A tryptophan, set among histidines on a short helical stretch, marks this site on a cytochrome c from Pseudomonadota. Long loops rich in proline and glycine lie nearby, and the binder is a helical protein of 90 residues.

Target sequence: MDIAEGKALYAENCASCHGAELEGQPDWRSPGPDGRLPAPPHDETGHTWHHPDSVLFDYTKLGGEALMAQRGMEFGSGMPGFGDSLTDQQIRNILGYIRSTWPEDVKQAQAERTKADNGAN

Starting binder: SEKTLEAARRLAERMAENPEAVMYAIYKENGGKFSKKNRELAKEFLSRFSEIMNYYDRKKDKKEAMKELVKLILQKKYSLFRKLFRRMMR

This is the structural model for those sequences.
Amino acid sequence: MDIAEGKALYAENCASCHGAELEGQPDWRSPGPDGRLPAPPHDETGHTWHHPDSVLFDYTKLGGEALMAQRGMEFGSGMPGFGDSLTDQQIRNILGYIRSTWPEDVKQAQAERTKADNGAN
Amino acid sequence: SEKTLEAARRLAERMAENPEAVMYAIYKENGGKFSKKNRELAKEFLSRFSEIMNYYDRKKDKKEAMKELVKLILQKKYSLFRKLFRRMMR
Repeated sequence: MDIAEGKALYAENCASCHGAELEGQPDWRSPGPDGRLPAPPHDETGHTWHHPDSVLFDYTKLGGEALMAQRGMEFGSGMPGFGDSLTDQQIRNILGYIRSTWPEDVKQAQAERTKADNGAN
Repeated sequence: SEKTLEAARRLAERMAENPEAVMYAIYKENGGKFSKKNRELAKEFLSRFSEIMNYYDRKKDKKEAMKELVKLILQKKYSLFRKLFRRMMR
């Protein structure tokens, strides 16, 4: 895990939508006229940490539309997939950076979701 | 009723998985438009959803989170969202 690389990659690929401080877009809970929500925070105020590592990885690699289609739901997502421009390890480093910013209790809660997900396979 | 409760549970589960996708699906089921009032209701719904998830997930209490989400979903002012979600799941 390379957190410094993850931070740089986050700044280059994610921050324009999710915020340089992981704060998301203004009014991110308000649907726009096209039914899409603005980019949510990646900090503890959003819902990123409610998901196991596998879901976060797949969402980042495939994008929201492709991932939800695999799960039987049509979704015109504004979150692109990064699998064609970033390696798997670069994606893991970005997620590692994001997790490194969370309060300890949030990190522990998300880690338990990852552990439960691994045990379910 | 039992059917209404089951639909609310299913909506809560899908919201916990991806609230943006669920709201988009409800929007499409409503003919690809929301009134200003319905967008304000959607913002309130999503805000309260987020508060419940953030509070109870920090406490590692998924069972209580689901109970509170079902209570939220069953409130009369969100009945349009329940109705549209049930319709799209056919």

The binder's helix 2 lies against the target's loops, while helix 3 runs from target R29 to that tryptophan, W49. All structures and binding effects here are computed, and would need confirming by experiment.

## Candidate 1

Binding after Y24I and K28Y is predicted to deteriorate sharply, and no reliable pose emerges. In helix 2, Y24 lay across target G35, R36, F75 and G76, and K28 paired with target E74. Losing either the broad ring or the charge could be responsible.

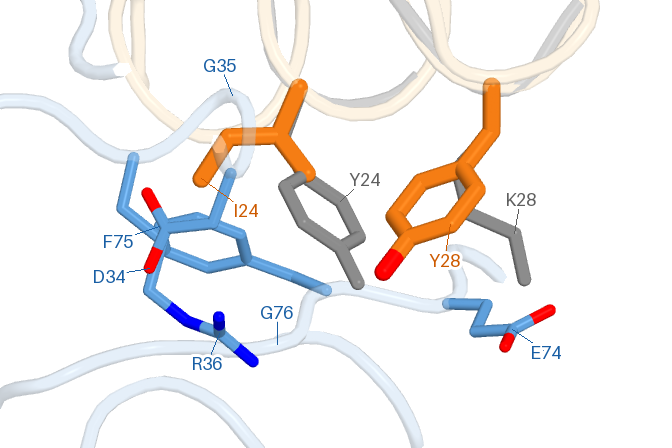
Y24I and K28Y laid onto the earlier pose near target G35, E74 and F75, with old side chains gray, new ones orange and target residues blue. Only one of the repeated predictions is pictured each time, with dashes for its possible hydrogen bonds; the text follows the consensus of the predictions, so the two can differ.

## Candidate 2

Under A21L, K43D, S50T and N54A, predicted affinity falls steeply, leaving the pose uncertain. Leucine may crowd the space A21 occupied against target M68 and F75, while aspartate would repel target D27, the salt-bridge partner of K43. The original S50 and N54 also hydrogen-bonded to target R29 and H50, respectively.

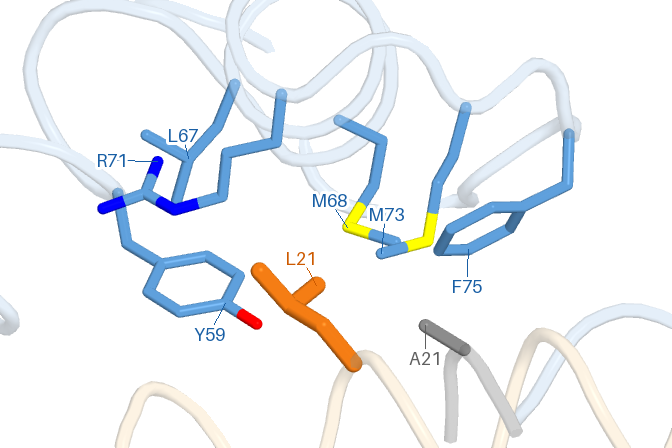
A21L beside target M68 and F75.

## Candidate 3

The model estimates that E17F, E20Q and A42L leave binding about the same. The binder's F17 packs on target V55, M68 and R71, but Q20 trades a hydrogen bond to target H47 for contact with F75. L42 meets target P31, as alanine did. Gains and losses may cancel.

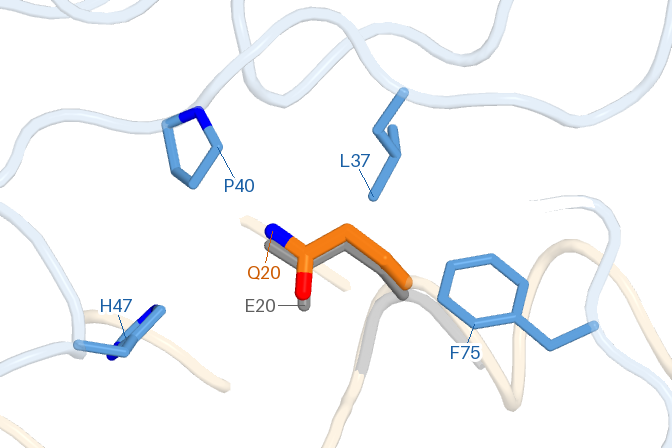
E20Q near target L37, H47 and F75.

## Candidate 4

Introducing A16E and E20Q increases predicted affinity, making this the current lead. In helix 1, alanine only grazed the target, whereas glutamate forms a salt bridge with target R113. Q20 gives up target H47 but nestles among L37, P40 and F75 and hydrogen-bonds to the P38 backbone. A neutral amide plausibly suits these nonpolar surroundings, though the two replacements cannot be separated.

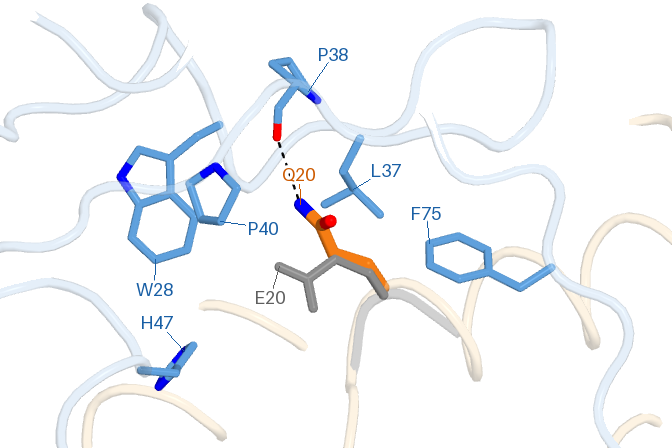
E20Q among target L37, P38, P40 and F75.

## Candidate 5

With Y27K, R58I and K60Q, the binder is expected to bind far less readily and has no dependable pose. Y27 held target P33 to G35, R58 lay on target W49 and paired with D105, and K60 touched target Q108 and E112. Contacts at both ends of the site are disturbed together.

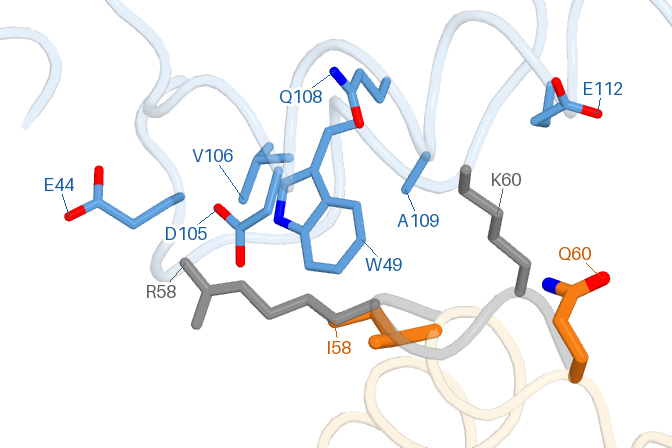
R58I and K60Q laid onto the earlier pose near target W49, D105 and E112.

## Candidate 6

N18I, L46T, N54Q and R58Q give what is predicted to be a much worse binder, with no convincing placement. Isoleucine cannot keep the hydrogen bond from N18 to target Y59, and threonine offers target R29 and L37 less surface than leucine. N54Q lengthens the partner of target H50, and R58 again loses its charge.

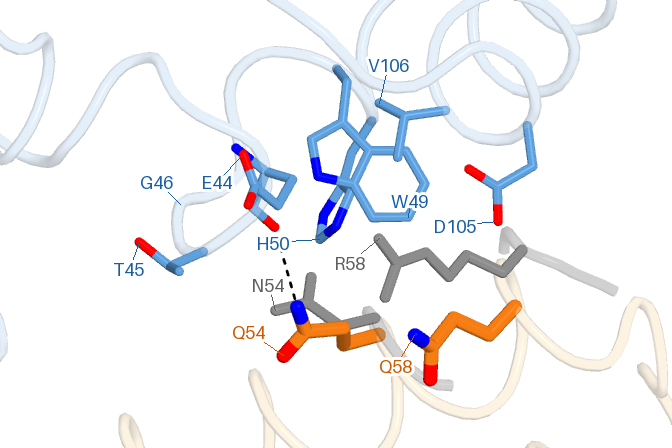
N54Q and R58Q near target W49, H50 and D105.

## Candidate 7

Modelled binding after A25Q, S50D and K62R improves, and this becomes the current lead. Where alanine made no lasting contact, Q25 reaches target M73 and the E74 backbone. In helix 3, D50 turns a hydrogen bond with target R29 into a salt bridge while keeping H47. Both look useful, whereas R62 merely keeps a positive charge near target R113.

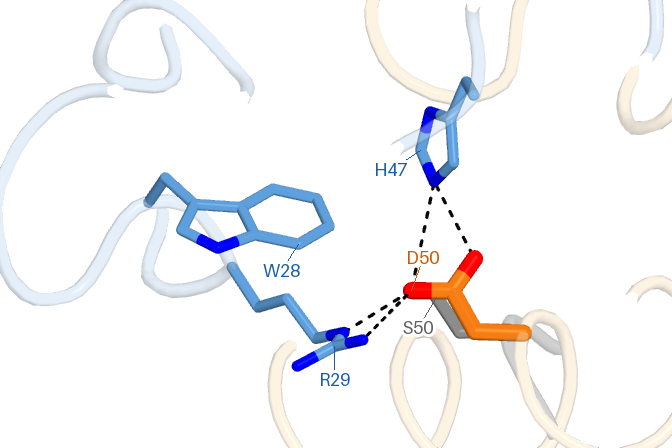
S50D beside target R29 and H47.

## Candidate 8

Under Y27M and K28Q, computed affinity moves downward. Methionine still covers the target loop at D34 and G35, adding P33. Glutamine exchanges the salt bridge with target E74 for a hydrogen bond to the D34 backbone, perhaps a poor bargain.

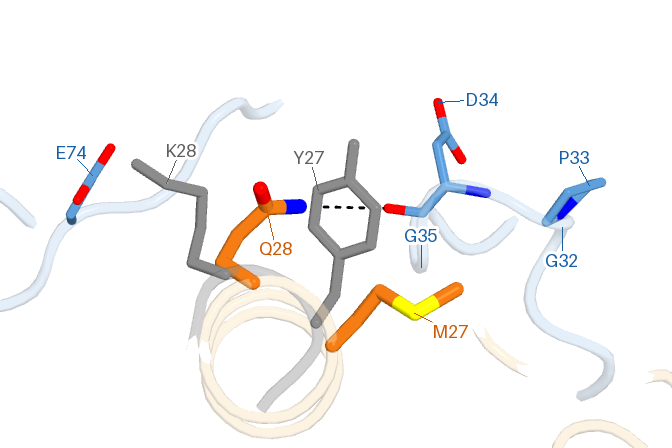
Y27M and K28Q near target P33, D34 and E74.

## Candidate 9

The model estimates that A42W, D50W, M53L and D57Q greatly diminish binding. W42 and L53 keep their predecessors' partners. The binder's W50 spreads over target W28, R29, H47 and H50 but forfeits the R29 salt bridge, and Q57 loses target H50 and R113. Added bulk apparently cannot replace the polar pairing.

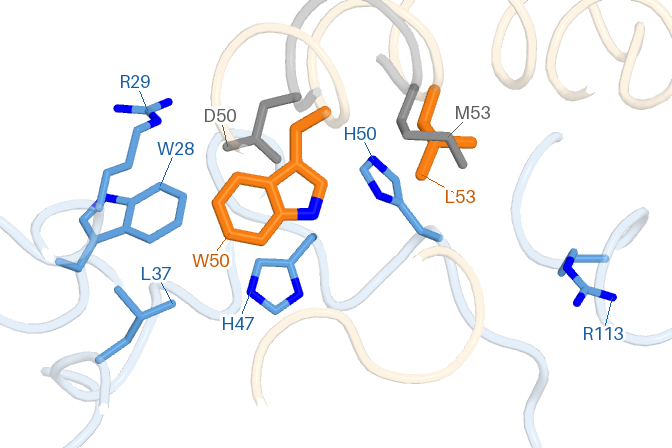
D50W and M53L near target W28, R29, H47 and H50.

## Candidate 10

Introducing E17F, F49Y and N54D markedly decreases predicted affinity. In the current lead E17 forms a salt bridge with target R71, so the packing phenylalanine gains on V55, M68 and R71 now comes at a price. The binder's Y49 still only brushes target H47, and D54 keeps target W49 but drops the hydrogen bond to H50.

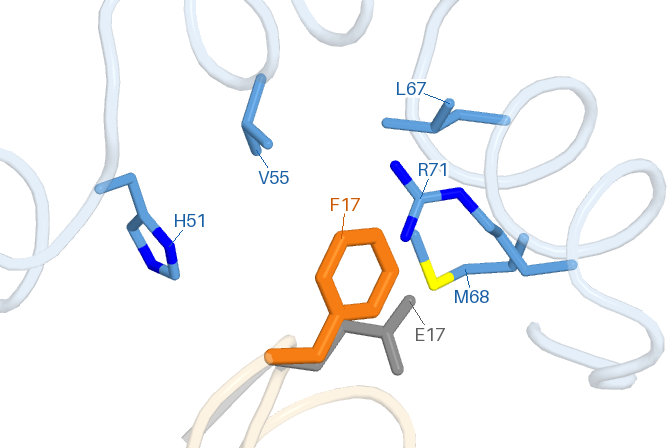
E17F near target V55, M68 and R71.

## Candidate 11

With K28E, D50E and M53Q, the binder is expected to bind much less readily. E28 lets go of target E74, as like charges should. E50 still pairs with target R29 but loses H47, suggesting that aspartate's length fits better. Q53 stays on target H50.

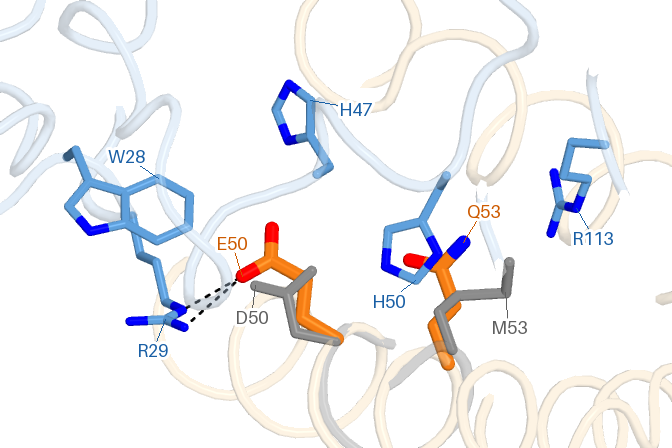
D50E and M53Q near target R29, H47 and H50.

## Candidate 12

E17N, F34Y and R39K make a weaker binder in the prediction. N17 loses the salt bridge with target R71. The binder's F34 and R39 together wrapped the target loop from P31 to G35, but their replacements reach only P31, so even conservative changes seem to loosen this grip.

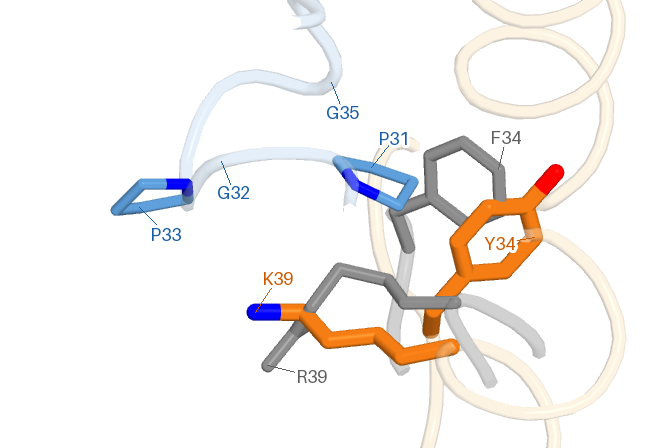
F34Y and R39K against target P31, G32, P33 and G35.

## Candidate 13

Predicted binding after R14Y and E16D deteriorates greatly. In helix 1, Y14 keeps target M73 but loses the hydrogen bond to the R71 backbone, while the shorter D16 pairs with target R113 without packing on it. These modest changes hardly explain so large a drop.

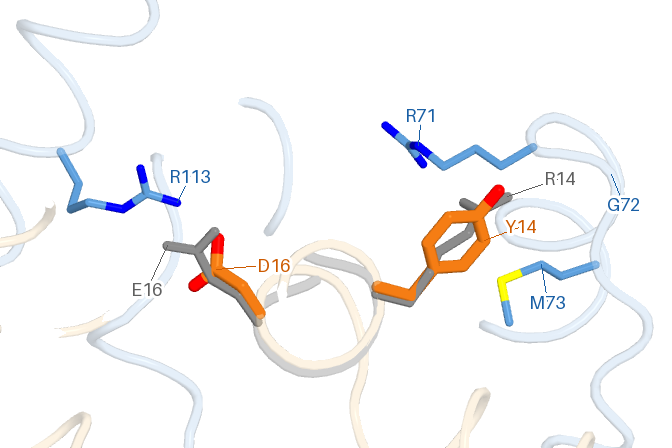
R14Y and E16D near target R71, M73 and R113.

## Candidate 14

Under R14K, Q25L and D50S, modelled affinity drops a long way. K14 and L25 still touch target M73 but lose their hydrogen bonds to the R71 and E74 backbones. S50 reaches target R29 and H47 without a charge. Two gains of candidate 7 are thus undone, which may account for the fall.

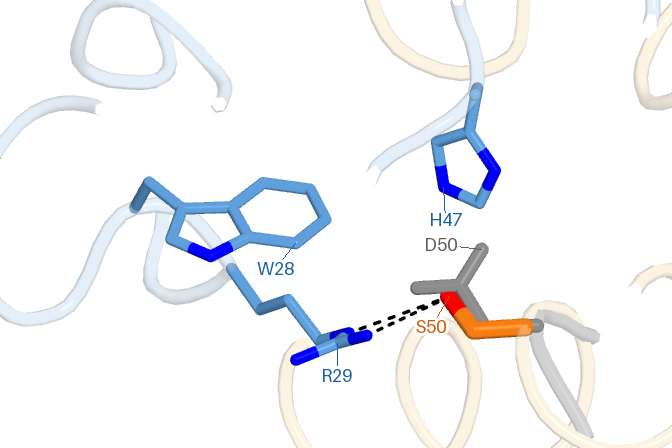
D50S beside target R29 and H47.

## Candidate 15

The model estimates that Y24M, D50Q and M53A severely diminish binding, and it settles on no trustworthy pose. The ring spanning two target loops is gone, as are the charge facing target R29 and most of the side chain resting on target H50. Any of these could matter.

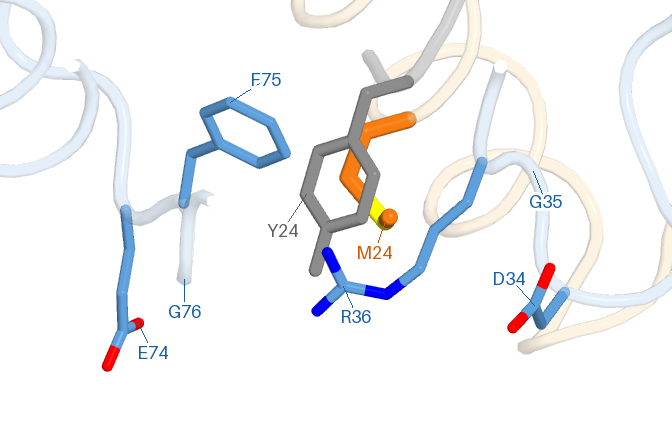
Y24M near target G35, R36, F75 and G76.

## Candidate 16

Introducing F49Y, N54D, D57L and K63E increases predicted affinity, giving a new current lead. The binder's Y49 now packs on target H47, and D54 rests on target W49 without the H50 hydrogen bond. L57 abandons polar bonds to target H50 and R113 but lies on W49 and H50, rings that plausibly welcome leucine. Position 63 makes no steady contact either way. F49Y and N54D also appeared in candidate 10, so the difference lies in adding D57L and K63E, keeping E17, or both.

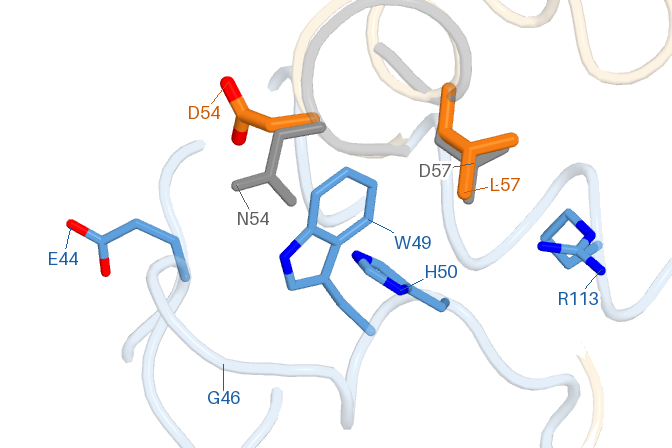
D57L and N54D beside target W49, H50 and R113.

## Candidate 17

With E17F, M23E, R39A and L46I, the binder is expected to bind far less readily. F17 loses target R71 and this time finds no steady partner, E23 leaves the nonpolar target L37, and A39 cannot reach target G32 and P33. I46 stays on target R29. The binder's N18 also loses its bond to target Y59.

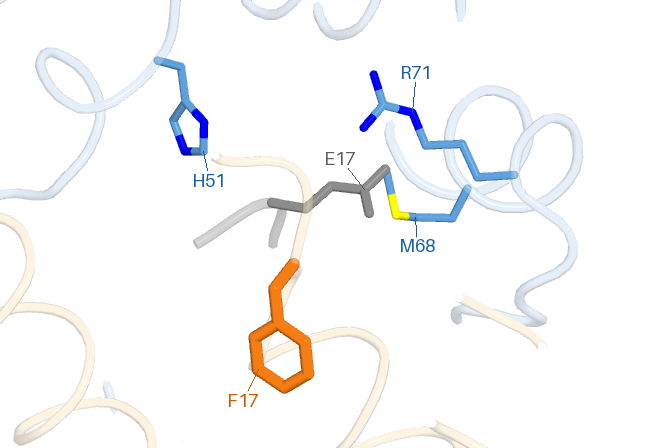
E17F near target H51, M68 and R71.

## Candidate 18

A42P and K43I yield a much poorer binder by prediction. P42 still meets target P31, but proline may distort helix 3, and the binder's R39 slips off target G32 and P33. I43 keeps target S30 while losing R29 and the salt bridge with D27.

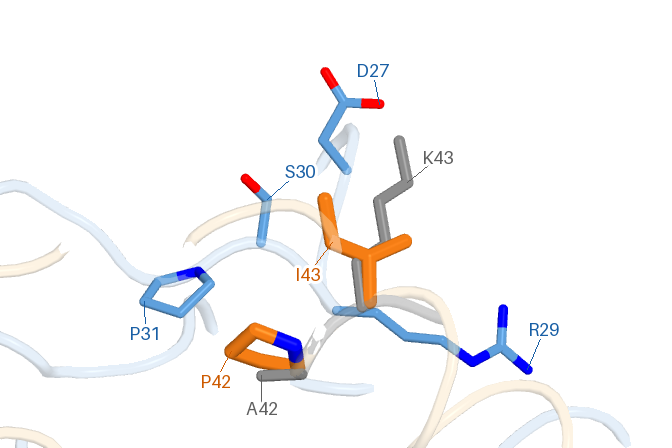
K43I and A42P near target D27, R29, S30 and P31.

## What the target wants

Candidate 16 is the best overall, with a confidently modelled interface and predicted binding far better than the start. It carries A16E, E20Q, A25Q, F49Y, S50D, N54D, D57L, K62R and K63E.

Final binder: SEKTLEAARRLAERMEENPQAVMYQIYKENGGKFSKKNRELAKEFLSRYDEIMDYYLRKKDREEAMKELVKLILQKKYSLFRKLFRRMMR

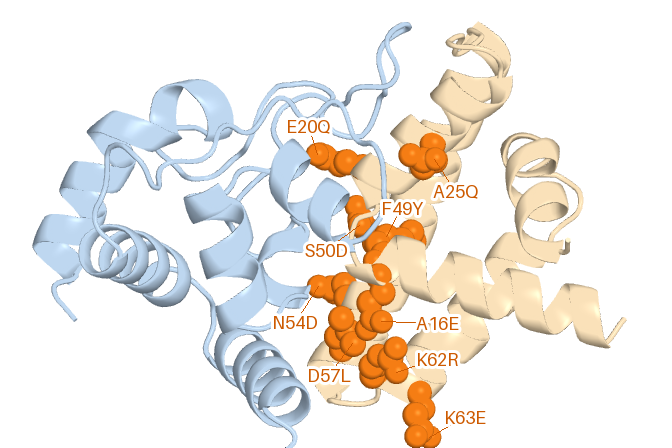
The final complex, with the target pale blue, the binder pale orange and side chains changed from the start as orange spheres.

Because replacements came in groups, each preference is an inference. The predictions favor matched charges: binder E16, E17 and D50 facing target R113, R71 and R29, and binder K28, K43 and R58 facing target E74, D27 and D105.

They also favor a small A21, a neutral Q20 and an aromatic Y24 around target F75, with amides at binder positions 18 and 25 bonding to target Y59 and the E74 backbone. Binder Y27, F34 and R39 cover the target's P31 to G35 loop, while Y49, M53 and L57 pack on target H47, H50 and W49.

The predictions argue against reversing those charges, putting proline in helix 3, trimming the side chains that hold the loops, or trading the short acid at binder position 50 for bulk.